Q: The target is a flavodoxin family protein from Phoenicibacter congonensis: MSLISIICGSPREEGRCQCFASGVFEEKIAMNPDSEVALVSIADMDICGCDGCDGCKDDFECVIDDDMPDIMEYFRESDELIIVSPIYMAGVPSQFKAVLDRLQPLFWEDVRHGEMKPAEVHLFGEGKDPYGSDGAVLSIKSALHVAGYEVKNVELHIN

The starting nanobody, numbered sequentially, is: QVQLQESGGGLVQAGSSLRLACAATGSQDSVTFVGWYRQAPGKQRGMVAIITSNGIKWYADSVKGRFTISRDNAKNTVYLQMNSLKPEDTATYYCHAAEIDRDDGLYTTDFYWGQGTQVTVSS

Structure prediction before any mutation:
């Protein structure tokens, strides 16, 4: 049984990202009746940033006791990943960047040299950032590559 | 646990109508979607029509304008009205329900299938 996961990296409990992520969640359920579908919204989660301690190097488990281990399961187990994020200061929100940084155990596990799984990315912005979306895209692509995902599509949603 | 029972299938001639019913029993507090899917021999199971808990409806392109999904909340029953039936509509029709579980910011699905009802459309 395959697993499709939508990760919403917005720190806001409501808004364009949450609405879009919920719509994708419903669509994936409808179109994939034999797949498990999960929506992970980080807005209310307690996720600390990576502190660079290398505590995950030998056993591939982070030592920080918060909500990130629950999210990690979806990065490890999904067959398809959908990222939904706002653009904050040409990047992703700091709360979502913490999630991306906390994928470090997968780097030590060398997941990137295995089979790559598909991902798609949806970014939401106002269209006035002079550096656009490139920083957000690069940050997401780099982290997802470490986690074993190849980004097949990036859609930019501008007001 | 949700249990689904389909009815209304049969053998009909092309151009005829049928009405399928899917009766749901058990806990329904978390059921978000009820839908109809079909599988012809040698084919993958495909979506036919879905109705959400808030009344939004989706249809496969091949059935738009001919099929109508509806819900009777008093009877906990979802109907598929199938008009202008074609031989290509021949399949086993399955009722499907998706139950959504929420734990903080984590939403996951459980789903249930009926046993299926055969629809055969002769030319």
């Amino acid at each position: 049984m395959s697993l499709i996961s939508i990760i919403c990296g917005s720190p806001r409990e409501e808004g364009r990202c949450q609405c879009f992520a919920s719509g994708v969640f419903e669509e994936k359920i409808a179109m994939n009746p034999d797949s498990e579908v999960a929506l992970v919204s980080i807005a209310d989660m307690d996720i600390c940033g990576c502190d660079g301690c290398d505590g995950c190097k030998d056993d591939f488990e982070c030592v920080i006791d918060d909500d990130m281990p629950d999210i990690m399961e979806y990065f490890r187990e999904s067959d398809e990943l959908i990222i939904v994020s706002p653009i904050y200061m040409a990047g992703v929100p700091s709360q979502f960047k913490a999630v991306l940084d906390r994928l470090q155990p997968l780097f030590w596990e060398d997941v990137r040299h295995g089979e790559m799984k598909p991902a798609e990315v949806h970014l939401f912005g106002e269209g006035k950032d002079p550096y656009g979306s490139d920083g957000a895209v690069l940050s997401i692509k780099s982290a997802l590559h470490v986690a074993g995902y190849e980004v097949k599509n990036v859609e930019l949603h501008i007001n | 646990q949700v249990q689904l029972q389909e009815s209304g299938g049969g053998l009909v001639q092309a151009g005829s109508s049928l009405r399928l019913a899917c009766a749901a029993t058990g806990s329904q507090d978390s059921v978000t979607f009820v839908g109809w899917y079909r599988q012809a021999p040698g084919k993958q199971r495909g979506m036919v029509a879905i109705i959400t808990s808030n009344g939004i409806k989706w249809y496969a392109d091949s059935v738009k304008g001919r099929f109508t999904i509806s819900r009777d909340n008093a009877k906990n029953t979802v109907y598929l009205q199938m008009n202008s039936l074609k031989p290509e509509d021949t399949a086993t029709y399955y009722c499907h329900a998706a139950e959504i579980d929420r734990d903080d910011g984590l939403y996951t699905t459980d789903f249930y299938w009926g046993q299926g009802t055969q629809v055969t459309v002769s030319s």

A: Every structure and outcome here is a computed prediction, not a laboratory measurement.

Q: In the binder's CDR3, F111 rests against target M1, D34 and S35. How does F111N compare with the start?

A: It is predicted to bind better and becomes the reference. N111 hydrogen-bonds to the backbone of target P33 and S35, suggesting this exposed loop prefers a polar partner to a ring.

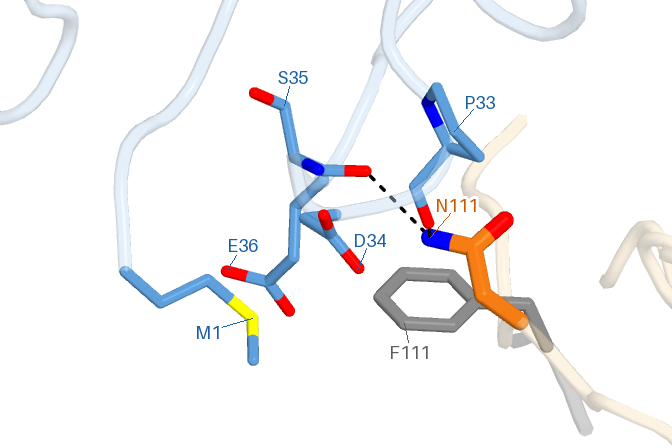
F111N near target P33, D34 and S35, with the old side chain gray, the new orange and target residues blue. The close-ups each come from a single predicted structure, whose polar contacts are dashed; only those that persist from model to model count as bonds in the text.

Q: W58 in CDR2 touches target E27. What would you expect from W58Y?

A: Expect roughly unchanged binding, so the reference stays. Y58 has no steady contact, implying the tryptophan's contact adds little.

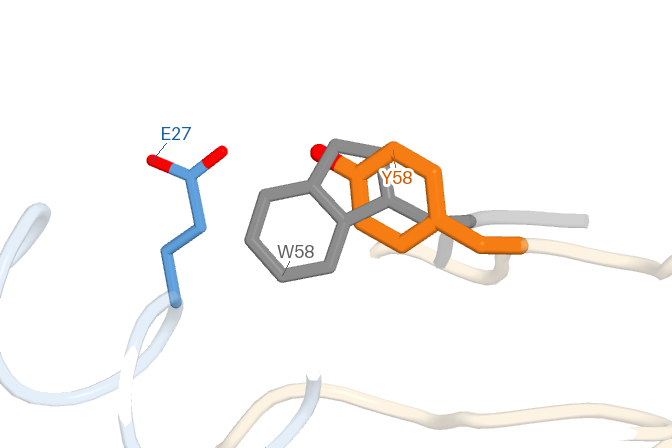
W58Y beside target E27.

Q: Neither I56 in CDR2 nor D103 in CDR3 steadily touches the target. Is I56G/D103R better or worse?

A: Better, by prediction, and both changes carry forward. Neither new residue makes steady contact, though binder W58 now meets target A30 and binder H96 hydrogen-bonds to target P33's backbone. The effect may be indirect, and neither change can be credited alone.

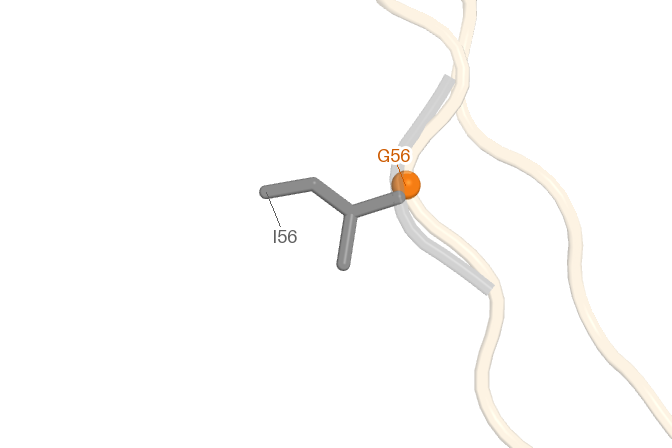
I56G, with the old binder laid onto the new pose and no target residue close enough to draw.

Q: T109 in CDR3 lies against target F25, I29 and V37 and hydrogen-bonds to V37's backbone. Would T109S improve the binder?

A: Probably not; it looks unchanged, and T109 stays. Serine keeps the hydrogen bonds and the I29 contact, so the packing lost with the methyl group seems dispensable.

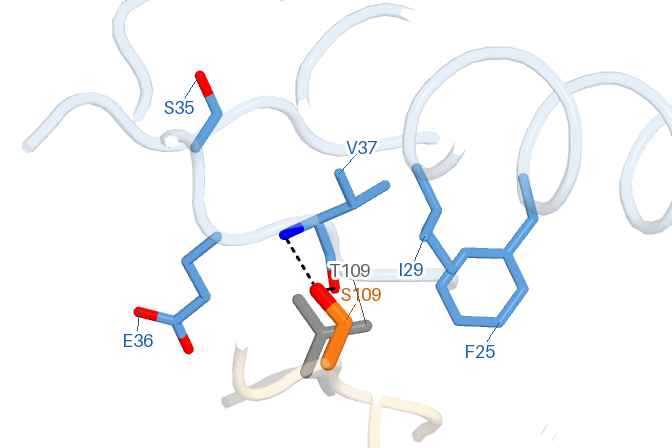
T109S near target F25, I29 and V37.

Q: F33 in CDR1 touches target E26 and I29, W58 now touches E26, E27 and A30, and L106 in CDR3 touches Y74. Does F33Y/W58R/L106I gain or lose affinity?

A: It gains predicted affinity and becomes the reference. Y33 adds a hydrogen bond to target E26, R58 forms a salt bridge with E27, and I106 reaches V40 and M45 as well as Y74. Any of these could help, apparently outweighing binder D104's approach to the like-charged target D70.

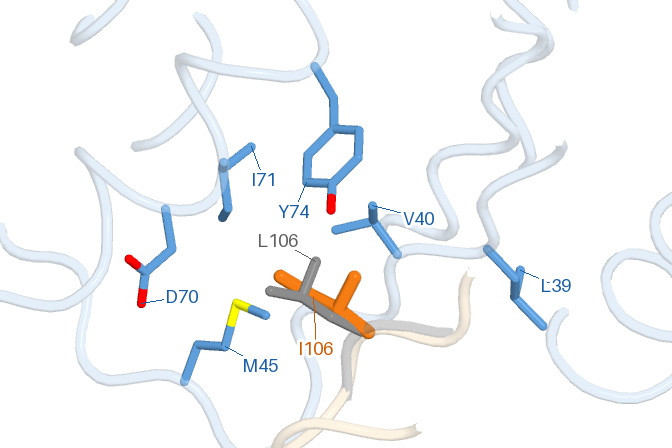
L106I among target V40, M45 and Y74.

Q: T32 in CDR1 has no steady contact, while Y107 in CDR3 sits against target F25 and L39, pairing backbones with L39. How does T32D/Y107I compare?

A: It is modelled to bind better, and both changes are kept. I107 preserves those contacts, and D32 makes no steady ones. Binder D104 moves away from target D70, while binder T109 stops packing against V37. Less charge repulsion may help, as may isoleucine's preference for strands, but the changes' roles are unresolved.

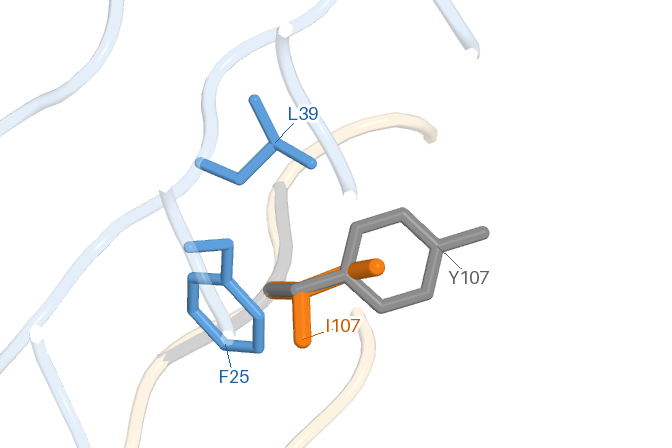
Y107I beside target F25 and L39.

Q: I100 in CDR3 leans on target F25. What would you expect from I100L?

A: Expect similar binding; the reference holds. Leucine also meets F25, so either branching pattern seems acceptable.

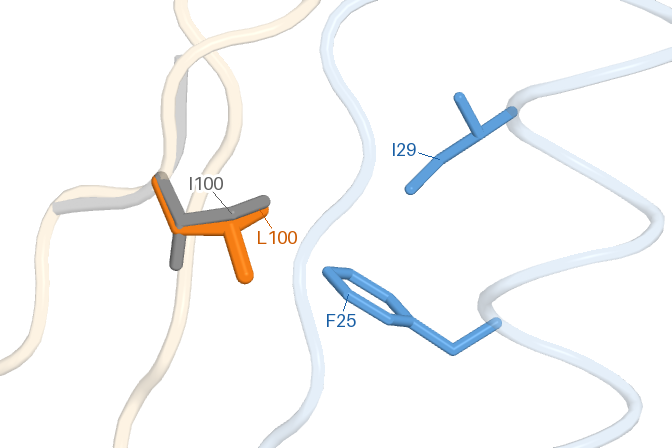
I100L near target F25 and I29.

Q: Q28 in CDR1 and K57 in CDR2 lack steady contacts, and I100 meets target F25. Is Q28L/K57T/I100L better or worse?

A: Neither, in the prediction, so it is not kept. L28 and T57 stay off the target and L100 meets F25. Binder Y33 loses its hydrogen bond to target E26, which suggests that bond is not essential.

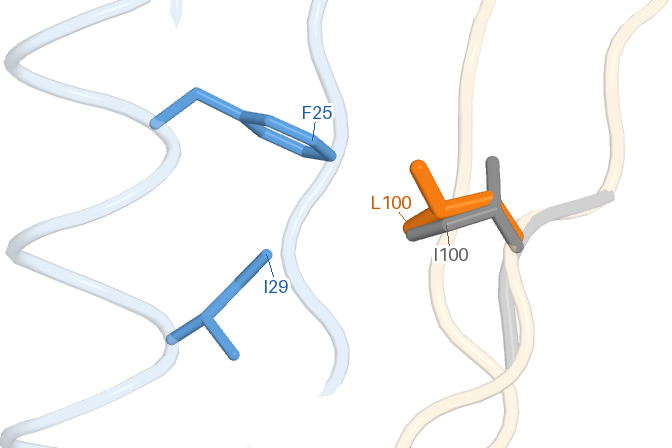
I100L with target F25 and I29.

Q: Would V34L/I100L help, pairing that change beside target F25 with one at a CDR1 position lacking steady contact?

A: Probably not; it looks unchanged, and the reference stays. L34 adds no contact, and L100 again meets F25.

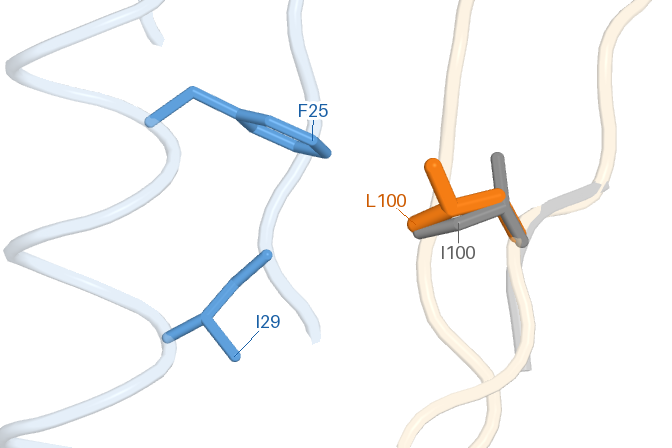
I100L alongside target F25 and I29.

Q: Y33 touches target E26 and I29, hydrogen-bonding to E26, and N111 bonds to the backbone of P33 and S35. Does Y33T/N111P gain or lose affinity?

A: It loses a great deal of predicted affinity and is dropped. T33 has no steady contact, and P111 only meets target M1. Threonine is probably too short and proline cannot donate hydrogen bonds, so two anchors go together.

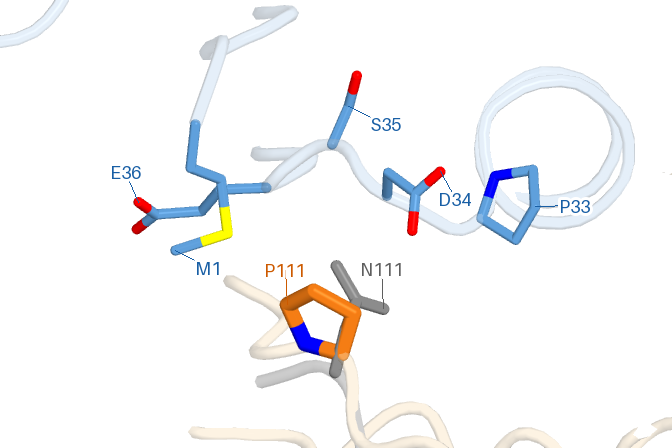
N111P near target M1, P33 and S35.

Q: In CDR3, G105 pairs backbones with target S41, I106 touches V40, M45 and Y74, and T108 touches A38 and Y74. How does G105R/I106F/T108I compare?

A: It is predicted to bind worse and is set aside. R105 meets target M45 and forms a salt bridge with D67, but the S41 bond disappears. F106 adds contact with D70, I108 trades Y74 for E36, and binder D110 nears the like-charged E36. The bulkier residues may disturb the loop's fit.

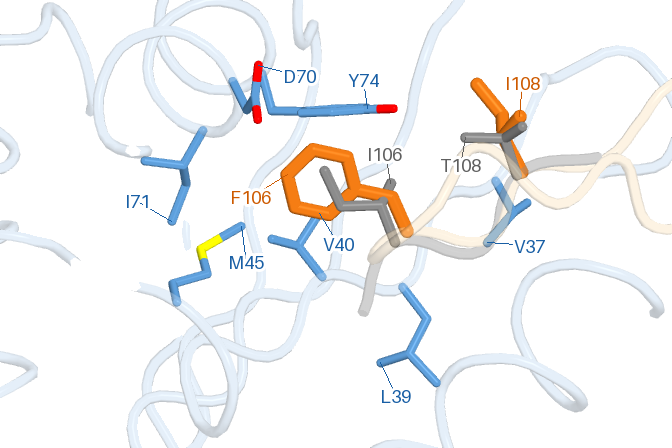
I106F/T108I near target V40, M45, D70 and Y74.

Q: A98 in CDR3 only grazes target I29, and I100 meets F25. What would you expect from A98V/I100L?

A: Expect little difference; the reference remains. V98 still just brushes I29 and L100 meets F25. Binder T109 regains packing against target V37 while N111 loses its bond to P33, perhaps an even trade.

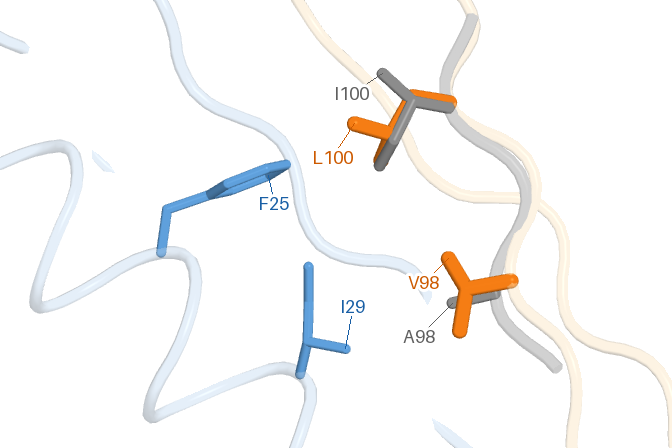
A98V/I100L near target F25 and I29.

Q: I100 meets target F25, G105 bonds to S41, and I106 touches V40, M45 and Y74. Is I100M/G105I/I106R better or worse?

A: Far worse, by prediction, so it is discarded. M100 keeps F25, and I105 keeps the S41 bond and touches M45. R106 loses M45 but forms salt bridges with target D70 and E73 and a hydrogen bond to Y74. Binder I107 stops packing on L39, and T108 on Y74. The new charge pairs apparently cannot replace close nonpolar packing.

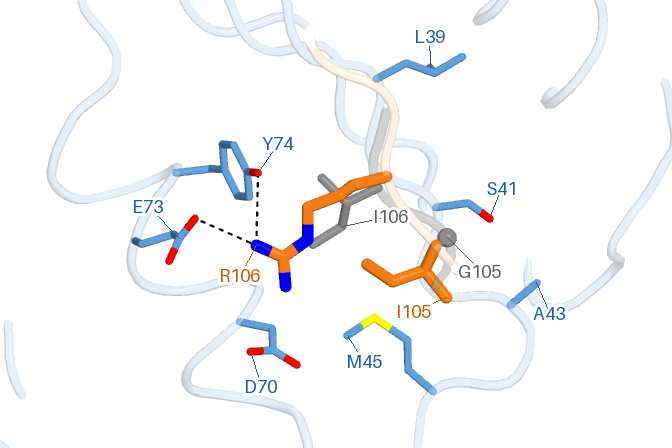
G105I/I106R near target S41, M45, D70, E73 and Y74.

Q: G105 bonds to target S41, and N111 to P33 and S35. Would G105S/N111S improve the binder?

A: Probably not; it looks worse and is not kept. S105 retains the S41 bond and touches M45, while S111 reaches only P33. Losing the S35 bond or glycine's backbone freedom could be responsible.

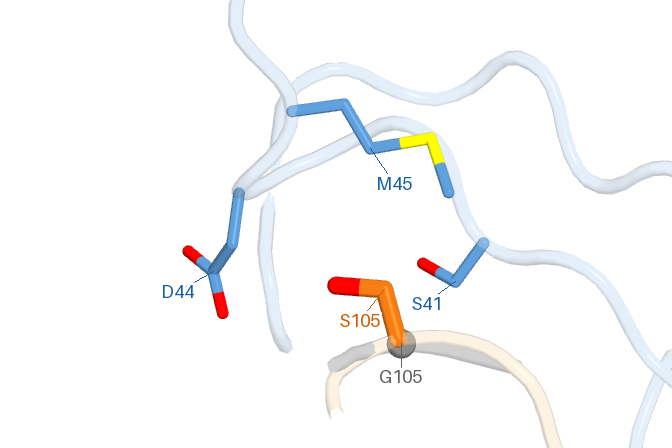
G105S near target S41, D44 and M45.

Q: In the reference, R58 rests on target A30 without its earlier salt bridge, G105 bonds to S41, and I107 touches F25 and L39. Does R58K/G105H/I107V gain or lose affinity?

A: It loses predicted affinity, so the reference stands. K58 forms a salt bridge with target E27, and H105 keeps S41, bonds to A43's backbone and touches D44 and M45. V107 keeps its backbone bond but stops packing on L39, and binder I106 loses M45. Poorer nonpolar packing may outweigh the additions.

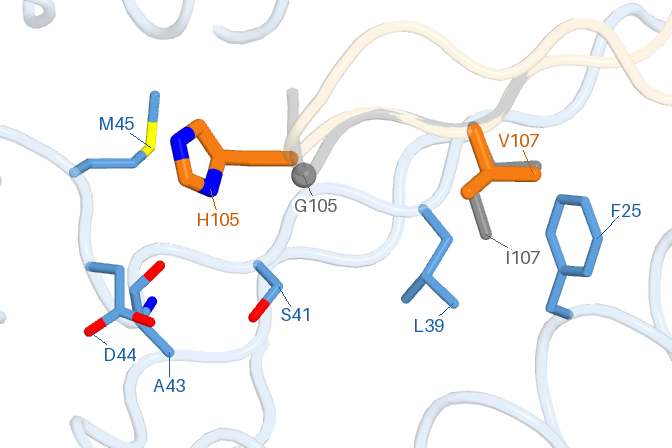
G105H/I107V near target F25, L39, S41 and M45.

Q: Y33 engages target E26 and I29, T108 touches A38 and Y74, and T109 touches F25 and I29 and bonds to V37. How does Y33L/T108N/T109Y compare?

A: It is predicted to bind far worse and is dropped. L33 touches target I29 and A30 but loses E26, and N108 has no steady contact. Y109 meets F25, I29 and V37 and bonds to S35 and V37, but the backbone pairing with V37 vanishes. Binder H96 and N111 lose their bonds to the target loop, although binder R102 gains a salt bridge with E26. The large tyrosine may push CDR3 out of place, but no change is isolated.

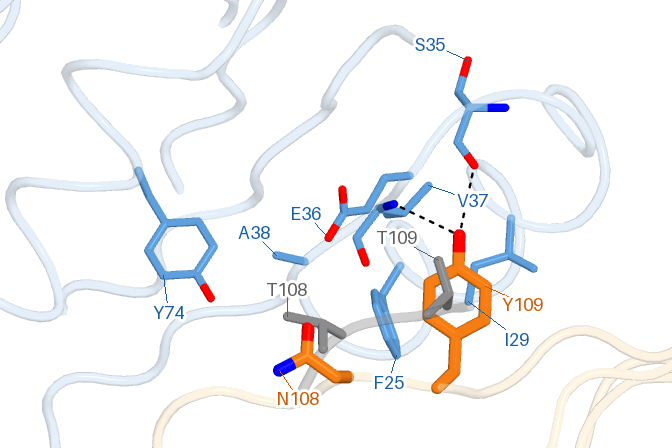
T108N/T109Y near target F25, I29, V37, A38 and Y74.

Q: Which design comes out best, and what does this target want?

A: The round six design, carrying T32D/F33Y/I56G/W58R/D103R/L106I/Y107I/F111N, is predicted to bind far better than the start, with a confidently modelled interface: QVQLQESGGGLVQAGSSLRLACAATGSQDSVDYVGWYRQAPGKQRGMVAIITSNGGKRYADSVKGRFTISRDNAKNTVYLQMNSLKPEDTATYYCHAAEIDRRDGIITTDNYWGQGTQVTVSS

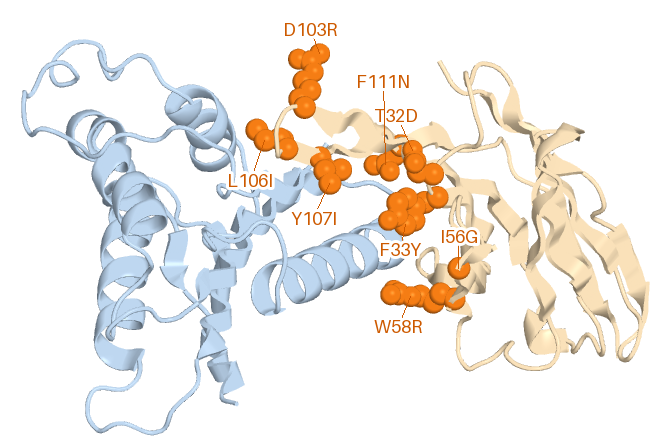
The whole final complex, target pale blue and binder pale orange, with side chains that differ from the start as orange spheres.

The predictions favor a CDR3 lying along the target's strand, with binder 105, 107 and 109 pairing backbones with target S41, L39 and V37. They favor glycine at 105, isoleucine at 106 and 107 for nonpolar packing, threonine at 108, threonine or serine at 109, and isoleucine or leucine at 100. Asparagine at 111 suits the target's P33 to S35 loop, supported by binder H96 and W113. The target helix around E26 to A30 is met by an aromatic residue at binder 33 and by framework Y37, while 58 appears more tolerant.

They disfavor designs that replace G105, crowd 106 or 109, or give up Y33 or N111, though those changes always come in combinations. Extra salt bridges do not appear to compensate for lost backbone pairing or packing.